Engineer: The target is phosphomannomutase from Lipacirellula parvula, possibly just one domain of it: MNAAVATYSVPRTFAELPYTHSWLQICQHAERLGRAEITEFDTNLEGTWLRFECDGYQFSVGECGSRVQLTVNDSDCRAELLVEVTEHFAALLAPHMRHC

The starting antibody Fv, numbered sequentially along each chain, is: VH: QVQLQESGAEVMKPGASVKISCKATGYTLTDYDMEWVKQRPGHGLEWIGEIDPEDGDTYYNEKFKGKATFTADTSSNTAYMQLSSLTSEDSAVYYCARREALTLYWGQGTTLTVSS VL: DIELTQSPATLSVTPGDSVSLSCRASQSVGINLHWYQQKSHESPRLLIKYASVLESGIPSRFSGSGSGTDFTLSINSVETEDFGMYFCQQYNFEYATFGGGTKLEIK

Here is the predicted structure of the unmutated complex.
């Protein structure tokens, strides 16, 4: 377990995006984020979620009603990385972001 | 140097229509969605809507449906907004803005004055 | 719709003062809140994107903070060229909305 998991920082939801694609497409798209490594993918009674590690931070893409939430495990994660992850998934999920 | 160059100021009579142009230079129009925004003193900034110039898909703020119509001409790298049935409430500065992800890069604005 | 409420409406300061401008969203926008400067007779200029990321070419005396519903634009040691209007903007992947603006004026 890395030091980021042991820091006890509150997980931070940093974006919500439309849920417009299948989880297969979402997982495949996550793999295209060049420094990302998928660590978990699971479905349970609460919904479906994907976790991946990027630059030493754990990210989550989780089902929340008709949308997905992007969450990071450490509220101190730098804004530039949060923006990069948000823009990456928005390019897939947002209807108006096809040109990003 | 990316620029959005809007057409010049317009003075129009009530009931007329006007077409404002927004020429993109320094980038290909079809690479980004184009936003349109109205600015009036005392009313702030209002989002009119957007067009995807690649396929012509448009999305309008409900307040402006029937008032504004967006088009794009990829051969001239120019977006257009037509305003119909002009009233004095349409007097404003109108901006086009290129949307890059979630942020806006604005043209210089077109002042529209509607008076009898 | 997501409403953005800016305060104060007007802020009168002397060059050299440090100031903070507030933008509050009616529902969470995460970090997707952006700040623009608009000087008289000019188009808006992007200052801060995604709550805290300084746009290239913007002086470092500008900074942004916040997430969720409460956001702040800070100007450390206001300069004479900084007077004008400041507004916040969100785009929620469907539509954009704007704050009503804060006028920064010389005292």
């Amino acid at each position: 377990m890395n030091a980021a998991v042991a820091t006890y920082s509150v997980p931070r939801t940093f974006a919500e995006l439309p849920y417009t694609h299948s989880w297969l497409q979402i997982c495949q798209h996550a793999e295209r984020l060049g420094r990302a490594e998928i660590t978990e993918f699971d479905t349970n009674l609460e919904g479906t979620w994907l976790r991946f590690e990027c630059d030493g931070y754990q990210f989550s893409v989780g089902e929340c009603g008709s949308r997905v939430q992007l969450t990071v495990n450490d509220s101190d994660c730098r804004a530039e990385l949060l923006v990069e992850v948000t823009e990456h998934f928005a390019a897939l999920l947002a209807p108006h972001m096809r040109h990003c | 140097q990316v620029q959005l160059q809007e057409s010049g100021a317009e003075v129009m009579k009530p009931g007329a229509s006007v077409k404002i142009s927004c020429k993109a230079t320094g980038y290909t129009l079809t690479d980004y969605d184009m936003e349109w925004v109205k600015q009036r003193p005392g009313h702030g900034l209002e989002w009119i809507g957007e067009i995807d110039p690649e396929d012509g898909d448009t999305y309008y703020n409900e307040k402006f449906k029937g008032k504004a119509t967006f088009t794009a001409d990829t051969s001239s790298n120019t977006a257009y907004m037509q305003l119909s049935s002009l009233t004095s409430e349409d007097s404003a500065v109108y901006y086009c803005a290129r949307r890059e992800a979630l942020t806006l890069y604005w043209g210089q604005g077109t002042t529209l004055t509607v008076s009898s | 719709d997501i409403e953005l409420t800016q305060s104060p409406a007007t802020l009168s300061v002397t060059p050299g003062d440090s100031v903070s401008l507030s933008c509050r969203a009616s529902q969470s926008v995460g970090i997707n809140l952006h700040w623009y400067q608009q000087k008289s007779h000019e188009s808006p200029r992007l200052l801060i994107k995604y709550a805290s990321v300084l746009e290239s070419g913007i002086p470092s005396r500008f900074s942004g903070s916040g997430s969720g519903t409460d956001f702040t634009l800070s100007i450390n040691s206001v300069e004479t060229e900084d007077f004008g209007m400041y507004f916040c903007q969100q785009y929620n992947f469907e539509y954009a909305t704007f704050g009503g603006g804060t006028k920064l004026e010389i005292k």

Analyst: Every structure and outcome here is a computed prediction, with no lab measurement behind it.

Engineer: Does binding survive light-chain S52K intact?

Analyst: Yes, it is predicted to hold level. In CDR-L2, Ser52 only grazes target Ala79, while lysine brings a positive charge near target Arg12 and finds no partner. The starting design remains the current lead.

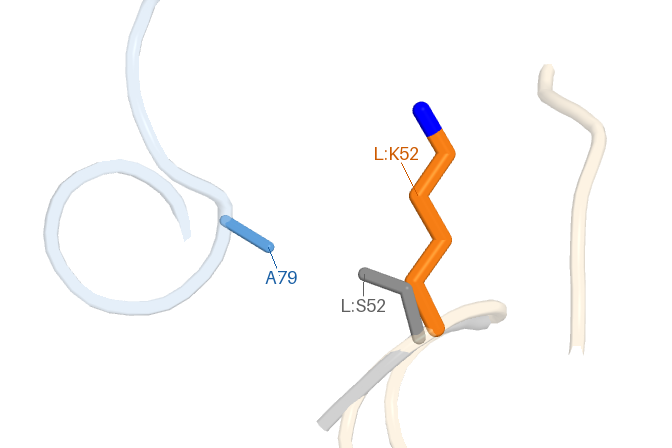
Light-chain S52K near target Ala79, with the old side chain gray, the new one orange and target residues blue. These views use one predicted model apiece and draw its polar contacts as dashes; only those that persist from model to model count as bonds in the text.

Engineer: In the model, does heavy-chain Y32D + light-chain G30F tighten or loosen the complex?

Analyst: It tightens the modelled complex greatly, and the pair becomes the current lead. In CDR-L1, Gly30 hardly reaches target Phe14, whereas phenylalanine lies against the target strand from Thr13 to Glu16. In CDR-H1, the aspartate merely trades a glancing contact with target His99 for one with Arg98. The pose shifts and some heavy-chain polar contacts disappear. The new packing is a plausible cause, but this round cannot separate the replacements.

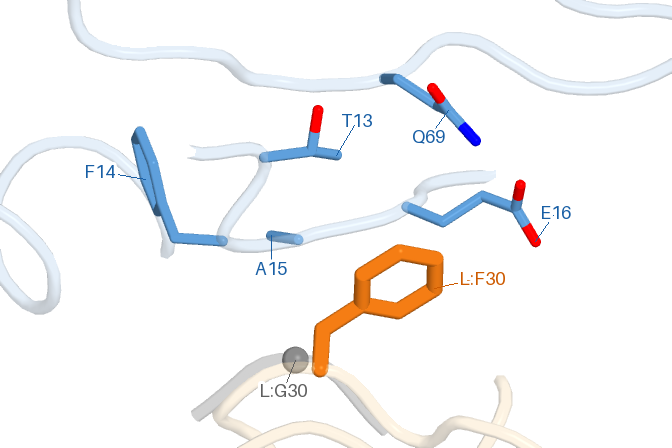
Light-chain G30F with target Thr13 to Glu16 and Gln69.

Engineer: What's the effect of light-chain Y50K + F93Y?

Analyst: Negative, and strongly so in the prediction. In the current lead, Tyr50 of CDR-L2 rests on target Val83 and Glu87 and hydrogen-bonds to the latter, while Phe93 of CDR-L3 covers target Leu17, Pro18, Ala90 and Ala94. The variant has no reliable placement, so contacts cannot tell us which replacement is responsible.

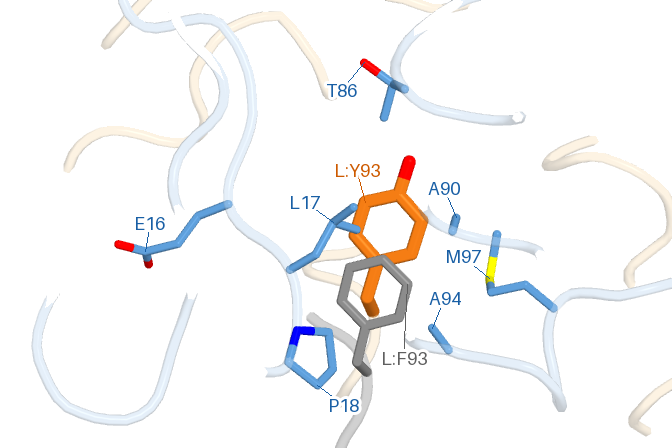
Light-chain F93Y with target residues including Leu17, Pro18, Ala90 and Ala94.

Engineer: Would the antibody bind better or worse after light-chain N32L?

Analyst: Better, by the prediction, so it joins the current lead. In CDR-L1, Asn32 brushes target Phe14, Ala15, Glu16 and Thr86 without settling on any. Leucine packs against Ala15, probably because a nonpolar side chain of similar size suits that methyl group better than an amide does.

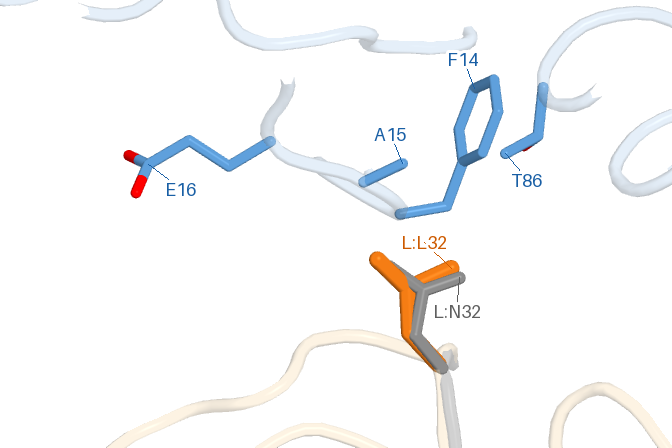
Light-chain N32L with target Phe14, Ala15, Glu16 and Thr86.

Engineer: Consider light-chain V53S. Does it raise, lower or preserve binding?

Analyst: It preserves predicted binding, and the current lead stays. Val53 in CDR-L2 sits on target Ala79, while serine meets Val83 in a shifted pose. Light-chain Tyr50 loses its hydrogen bond to target Glu87, but the heavy chain gains bonds to target His96 and Met97, which may compensate.

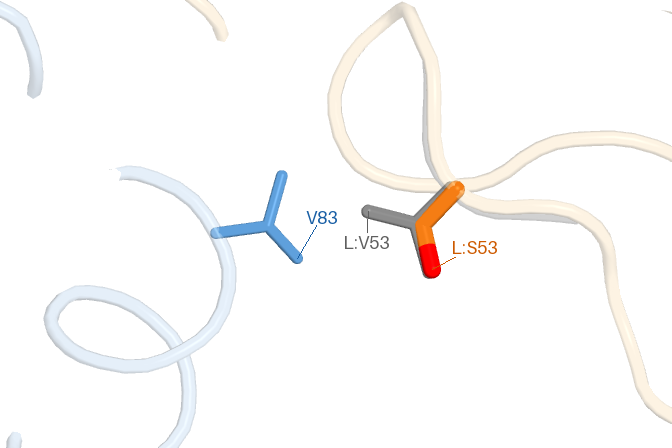
Light-chain V53S near target Val83, with the old binder laid onto the new pose.

Engineer: After heavy-chain D55Y, does binding go down?

Analyst: No, it is predicted to go up, and this becomes the current lead. In CDR-H2, Asp55 only skims target Arg98, whereas tyrosine packs on His99, a ring that suits an aromatic partner. The pose shifts too: heavy-chain Asp33 and Asp52 settle on target Pro95, and Asp33 gains a salt bridge to Arg98. The benefit may come from that whole arrangement.

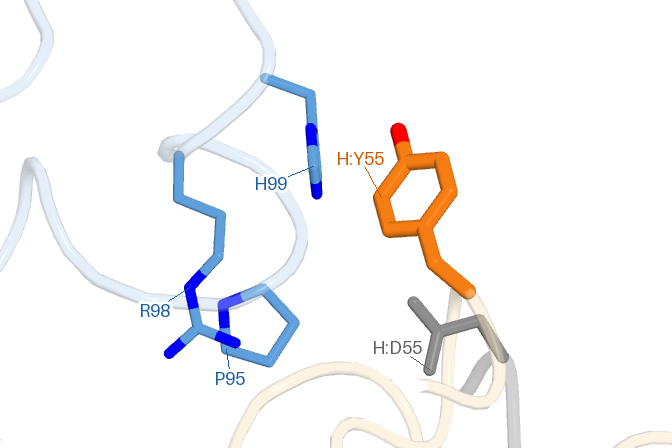
Heavy-chain D55Y with target Pro95, Arg98 and His99.

Engineer: Does binding survive heavy-chain P53L + light-chain F93Y intact?

Analyst: No, it is predicted to weaken. Pro53 in CDR-H2 grazes target Pro95, leucine has no lasting contact, and heavy-chain Asp33 also comes off Pro95. Tyr93 keeps target Leu17 and Pro18 but exchanges Leu93 for Ala90 and Ala94. Removing proline may loosen the loop, though neither replacement can be blamed alone.

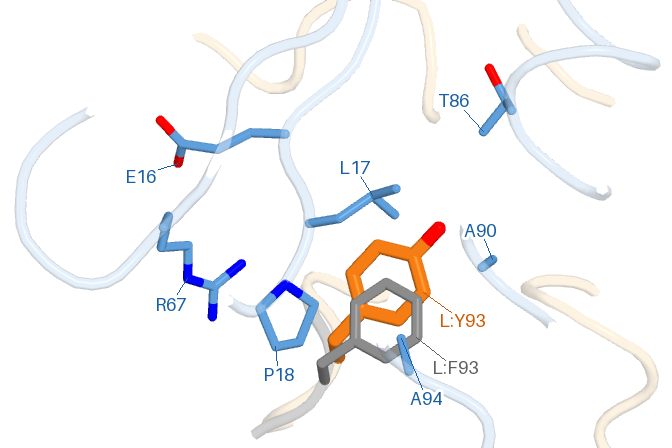
Light-chain F93Y with target residues including Leu17, Pro18, Ala90 and Ala94.

Engineer: In the model, does heavy-chain Y55I tighten or loosen the complex?

Analyst: It loosens the modelled complex. Isoleucine does not keep tyrosine's contact with target His99. The pose shifts, and heavy-chain Asp33 loses target Pro95 and Arg98. Hydrophobicity alone seems insufficient here, and the ring's reach or flat face probably matters.

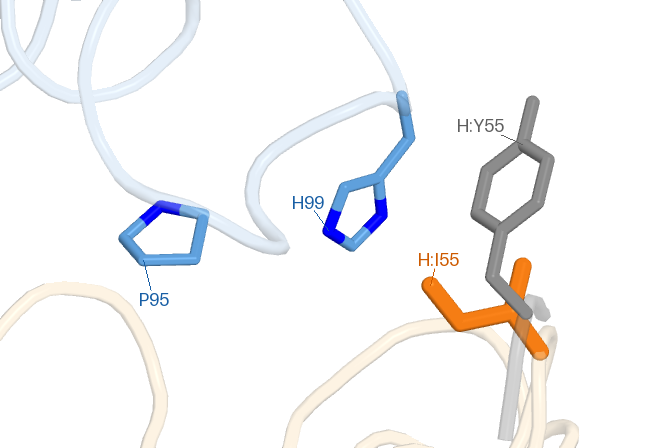
Heavy-chain Y55I with target Pro95 and His99.

Engineer: What's the effect of heavy-chain T30L?

Analyst: Negative, in the prediction. Thr30 in CDR-H1 lightly touches target Pro95 and His96, while leucine holds no steady contact. Heavy-chain Asp33 and Asp52 both leave Pro95, and a new salt bridge from light-chain Glu94 to target Arg67 apparently cannot compensate. The longer side chain may disturb its neighbours.

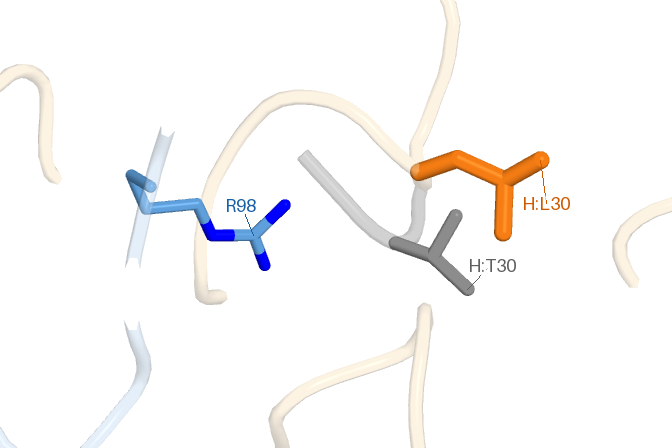
Heavy-chain T30L with target Arg98.

Engineer: Would the antibody bind better or worse after heavy-chain T30V?

Analyst: Neither, it should be similar by the prediction. Valine has threonine's branched shape and keeps the same faint contacts with target Pro95 and His96. Taken with leucine, this suggests that compact shape matters more than the hydroxyl. The current lead keeps threonine.

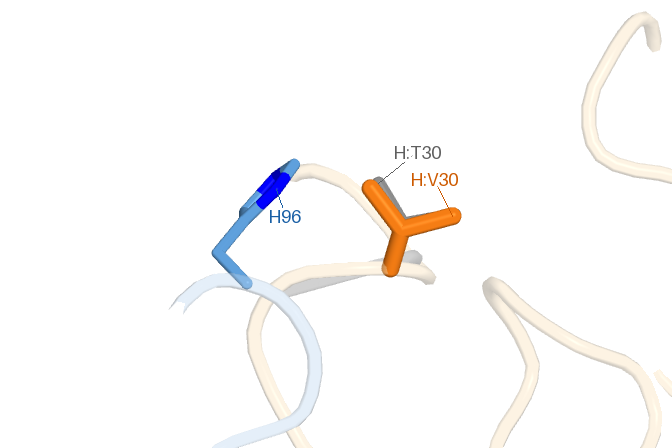
Heavy-chain T30V with target His96.

Engineer: Consider light-chain F30L. Does it raise, lower or preserve binding?

Analyst: It preserves computed binding. Leucine covers the same target stretch as phenylalanine, Thr13 to Glu16, so this site seems to need nonpolar bulk, aromatic or otherwise. Phenylalanine stays in the current lead.

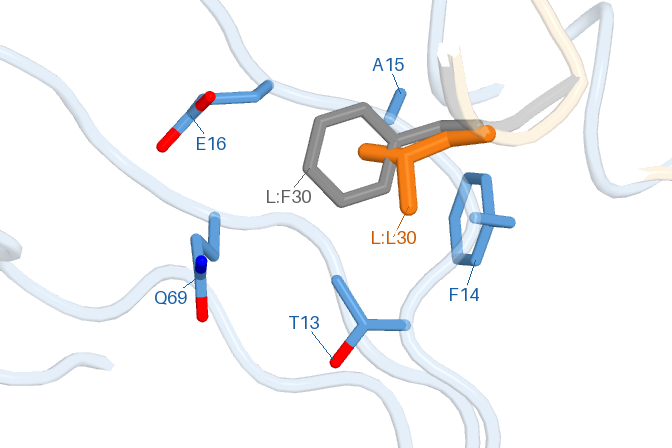
Light-chain F30L with target Thr13 to Glu16 and Gln69.

Engineer: After heavy-chain D52Y, does binding go down?

Analyst: Yes, it is predicted to go down. Asp52 in CDR-H2 packs on target Pro95 and forms a salt bridge with Arg98. Tyrosine lies against Arg98 but gives up both of those interactions, which suggests that a small acid serves this arginine better than a neutral ring.

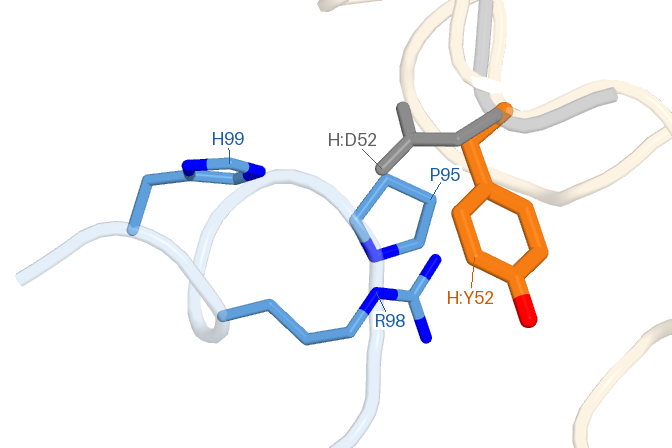
Heavy-chain D52Y with target Pro95, Arg98 and His99.

Engineer: Does binding survive light-chain L32Y intact?

Analyst: No, it is predicted to weaken sharply. Leucine packs on target Ala15, whereas tyrosine reaches Val83 and hydrogen-bonds to Thr86 and the Phe14 backbone. That sounds attractive, but the pose shifts, heavy-chain Asp33 and Asp52 leave target Pro95, and Asp33 loses its salt bridge to Arg98. The ring may be too large to fit without displacing the rest of the antibody.

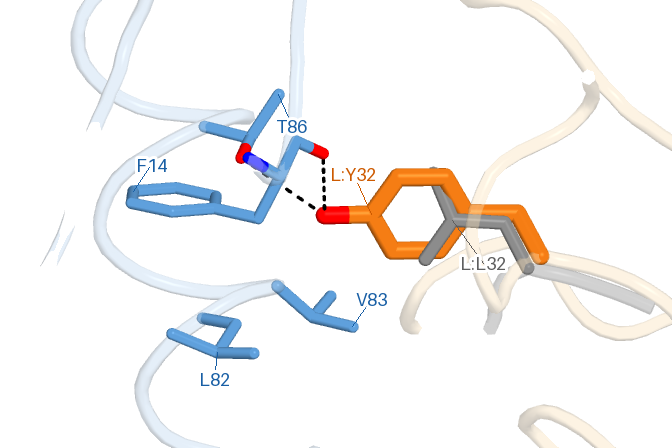
Light-chain L32Y with target Phe14, Leu82, Val83 and Thr86, with the old binder laid onto the new pose.

Engineer: In the model, does light-chain F30G tighten or loosen the complex?

Analyst: It loosens the modelled complex. Packing along target Thr13 to Glu16 shrinks to a slight touch on Phe14, although light-chain Ile31 picks up target Leu82. This reversal isolates position 30 and supports the idea that its side chain contributed to the earlier paired gain.

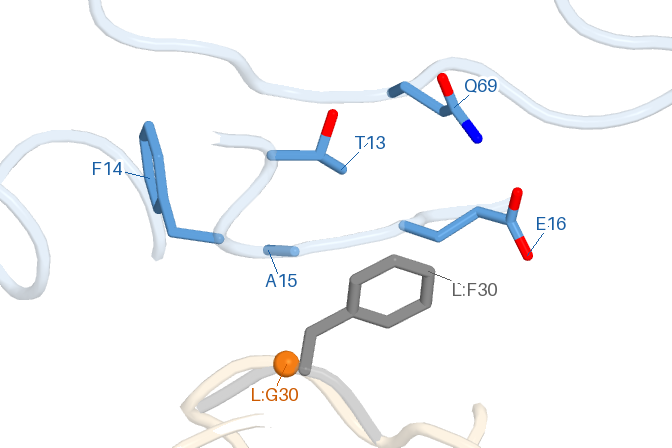
Light-chain F30G with target Thr13 to Glu16 and Gln69.

Engineer: What's the effect of heavy-chain Y55R + L102I?

Analyst: Negative, as computed. Arginine loses tyrosine's packing on target His99, and isoleucine in CDR-H3 loses leucine's marginal contact with target Ala90. The pose shifts, with heavy-chain Asp33 and Asp52 moving from target Pro95 to His96. A positive charge near target Arg98 could be unwelcome, but this pair alone cannot establish that.

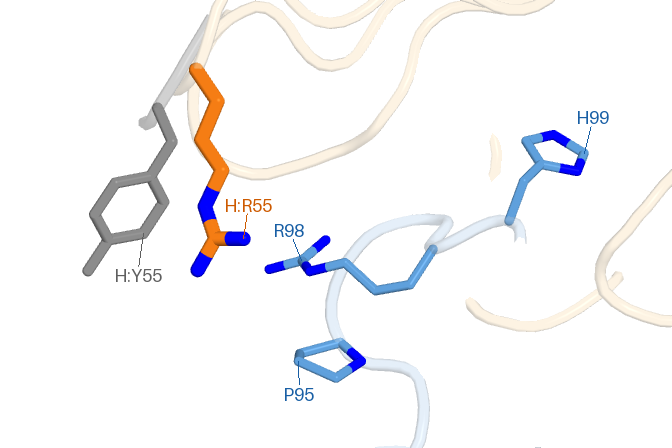
Heavy-chain Y55R with target Pro95, Arg98 and His99.

Engineer: Would the antibody bind better or worse after light-chain N92A?

Analyst: Worse, the prediction says. Asn92 in CDR-L3 hydrogen-bonds through its backbone to target Arg67, while alanine only brushes Arg67 and Glu16. The pose shifts, and heavy-chain Asp52 loses target Pro95 and Arg98. Since alanine has the same backbone groups, asparagine's side chain may help by positioning the loop.

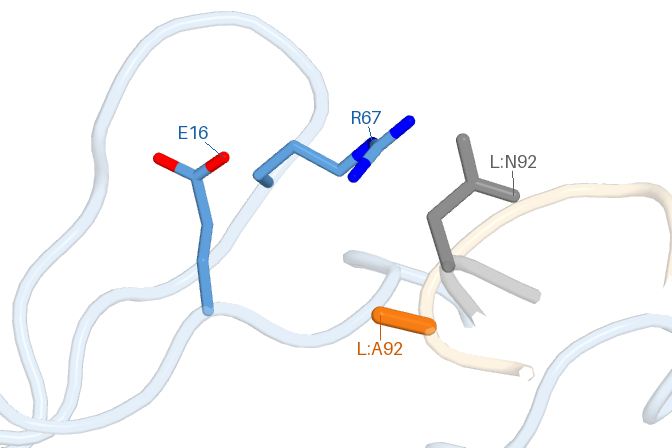
Light-chain N92A with target Glu16 and Arg67.

Engineer: Consider heavy-chain L102I alone. Does it raise, lower or preserve binding?

Analyst: It preserves predicted binding, and the current lead stays. The slight touch on target Ala90 disappears and heavy-chain Ala101 leaves target Glu87, while heavy-chain Glu54 gains a hydrogen bond to the target's His96 backbone. This points to Y55R as the likelier source of the loss when the two are combined.

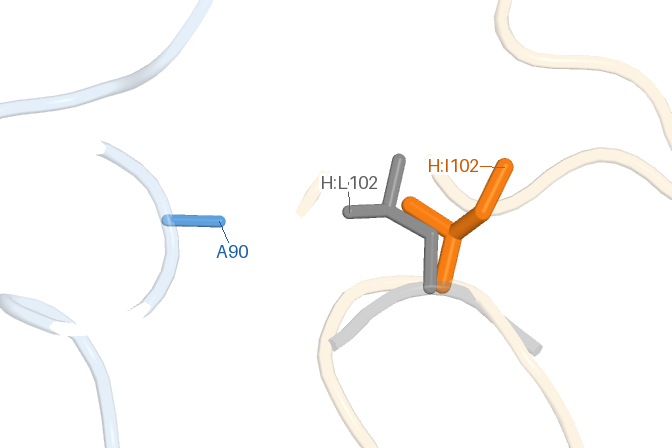
Heavy-chain L102I with target Ala90.

Engineer: After light-chain I31K + E55L, does binding go down?

Analyst: Yes, it is predicted to fall steeply. Ile31 in CDR-L1 packs on target Phe14 and shares a backbone hydrogen bond with it, while Glu55 in CDR-L2 has no persistent target contact. The model cannot place the variant with confidence. Putting a charge against Phe14 is a plausible problem, but the replacements are not separated.

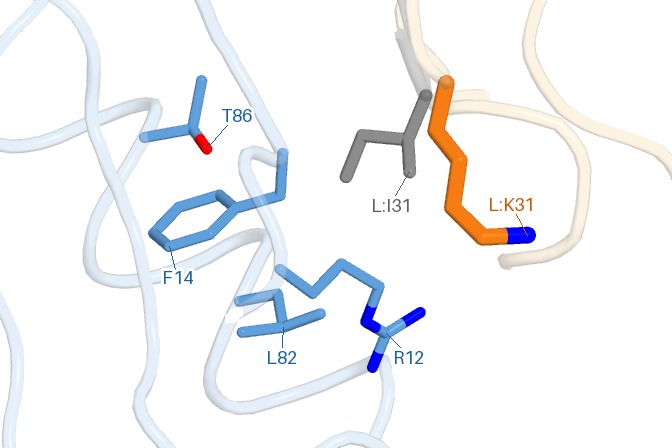
Light-chain I31K with target Arg12, Phe14, Leu82 and Thr86.

Engineer: Which design comes out best overall?

Analyst: The one carrying heavy-chain Y32D + D55Y and light-chain G30F + N32L. It has a confidently modelled interface and is predicted to bind far better than the start: VH: QVQLQESGAEVMKPGASVKISCKATGYTLTDDDMEWVKQRPGHGLEWIGEIDPEYGDTYYNEKFKGKATFTADTSSNTAYMQLSSLTSEDSAVYYCARREALTLYWGQGTTLTVSS VL: DIELTQSPATLSVTPGDSVSLSCRASQSVFILLHWYQQKSHESPRLLIKYASVLESGIPSRFSGSGSGTDFTLSINSVETEDFGMYFCQQYNFEYATFGGGTKLEIK

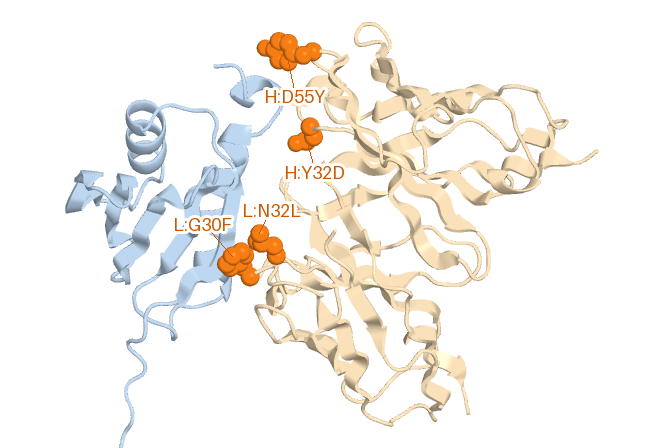
The whole final complex, with the target pale blue, the binder pale orange and the side chains that differ from the start as orange spheres.

Engineer: What does this target want from a binder?

Analyst: The predictions favor nonpolar packing along the target's Thr13 to Glu16 strand. That means phenylalanine or leucine at light-chain 30, Ile31 against target Phe14, and leucine at light-chain 32. Alongside, light-chain Tyr50 meets target Val83 and Glu87, Phe93 covers target Leu17 and Pro18, and Asn92 holds a backbone bond to target Arg67. The individual worth of Ile31, Tyr50 and Phe93 remains uncertain, since each changes only in a pair.

At the target's Pro95 to His99 end, the predictions favor heavy-chain Asp33 and Asp52 against Pro95 and Arg98, tyrosine at heavy-chain 55 against His99, and compact threonine or valine at heavy-chain 30. Light-chain 52 and 53 and heavy-chain 102 tolerate the replacements tried.

They disfavor glycine at light-chain 30, alanine at light-chain 92, tyrosine at light-chain 32 or heavy-chain 52, leucine at heavy-chain 30, and isoleucine or probably arginine at heavy-chain 55. Above all, they disfavor local gains that pull the heavy chain off target Pro95 and Arg98.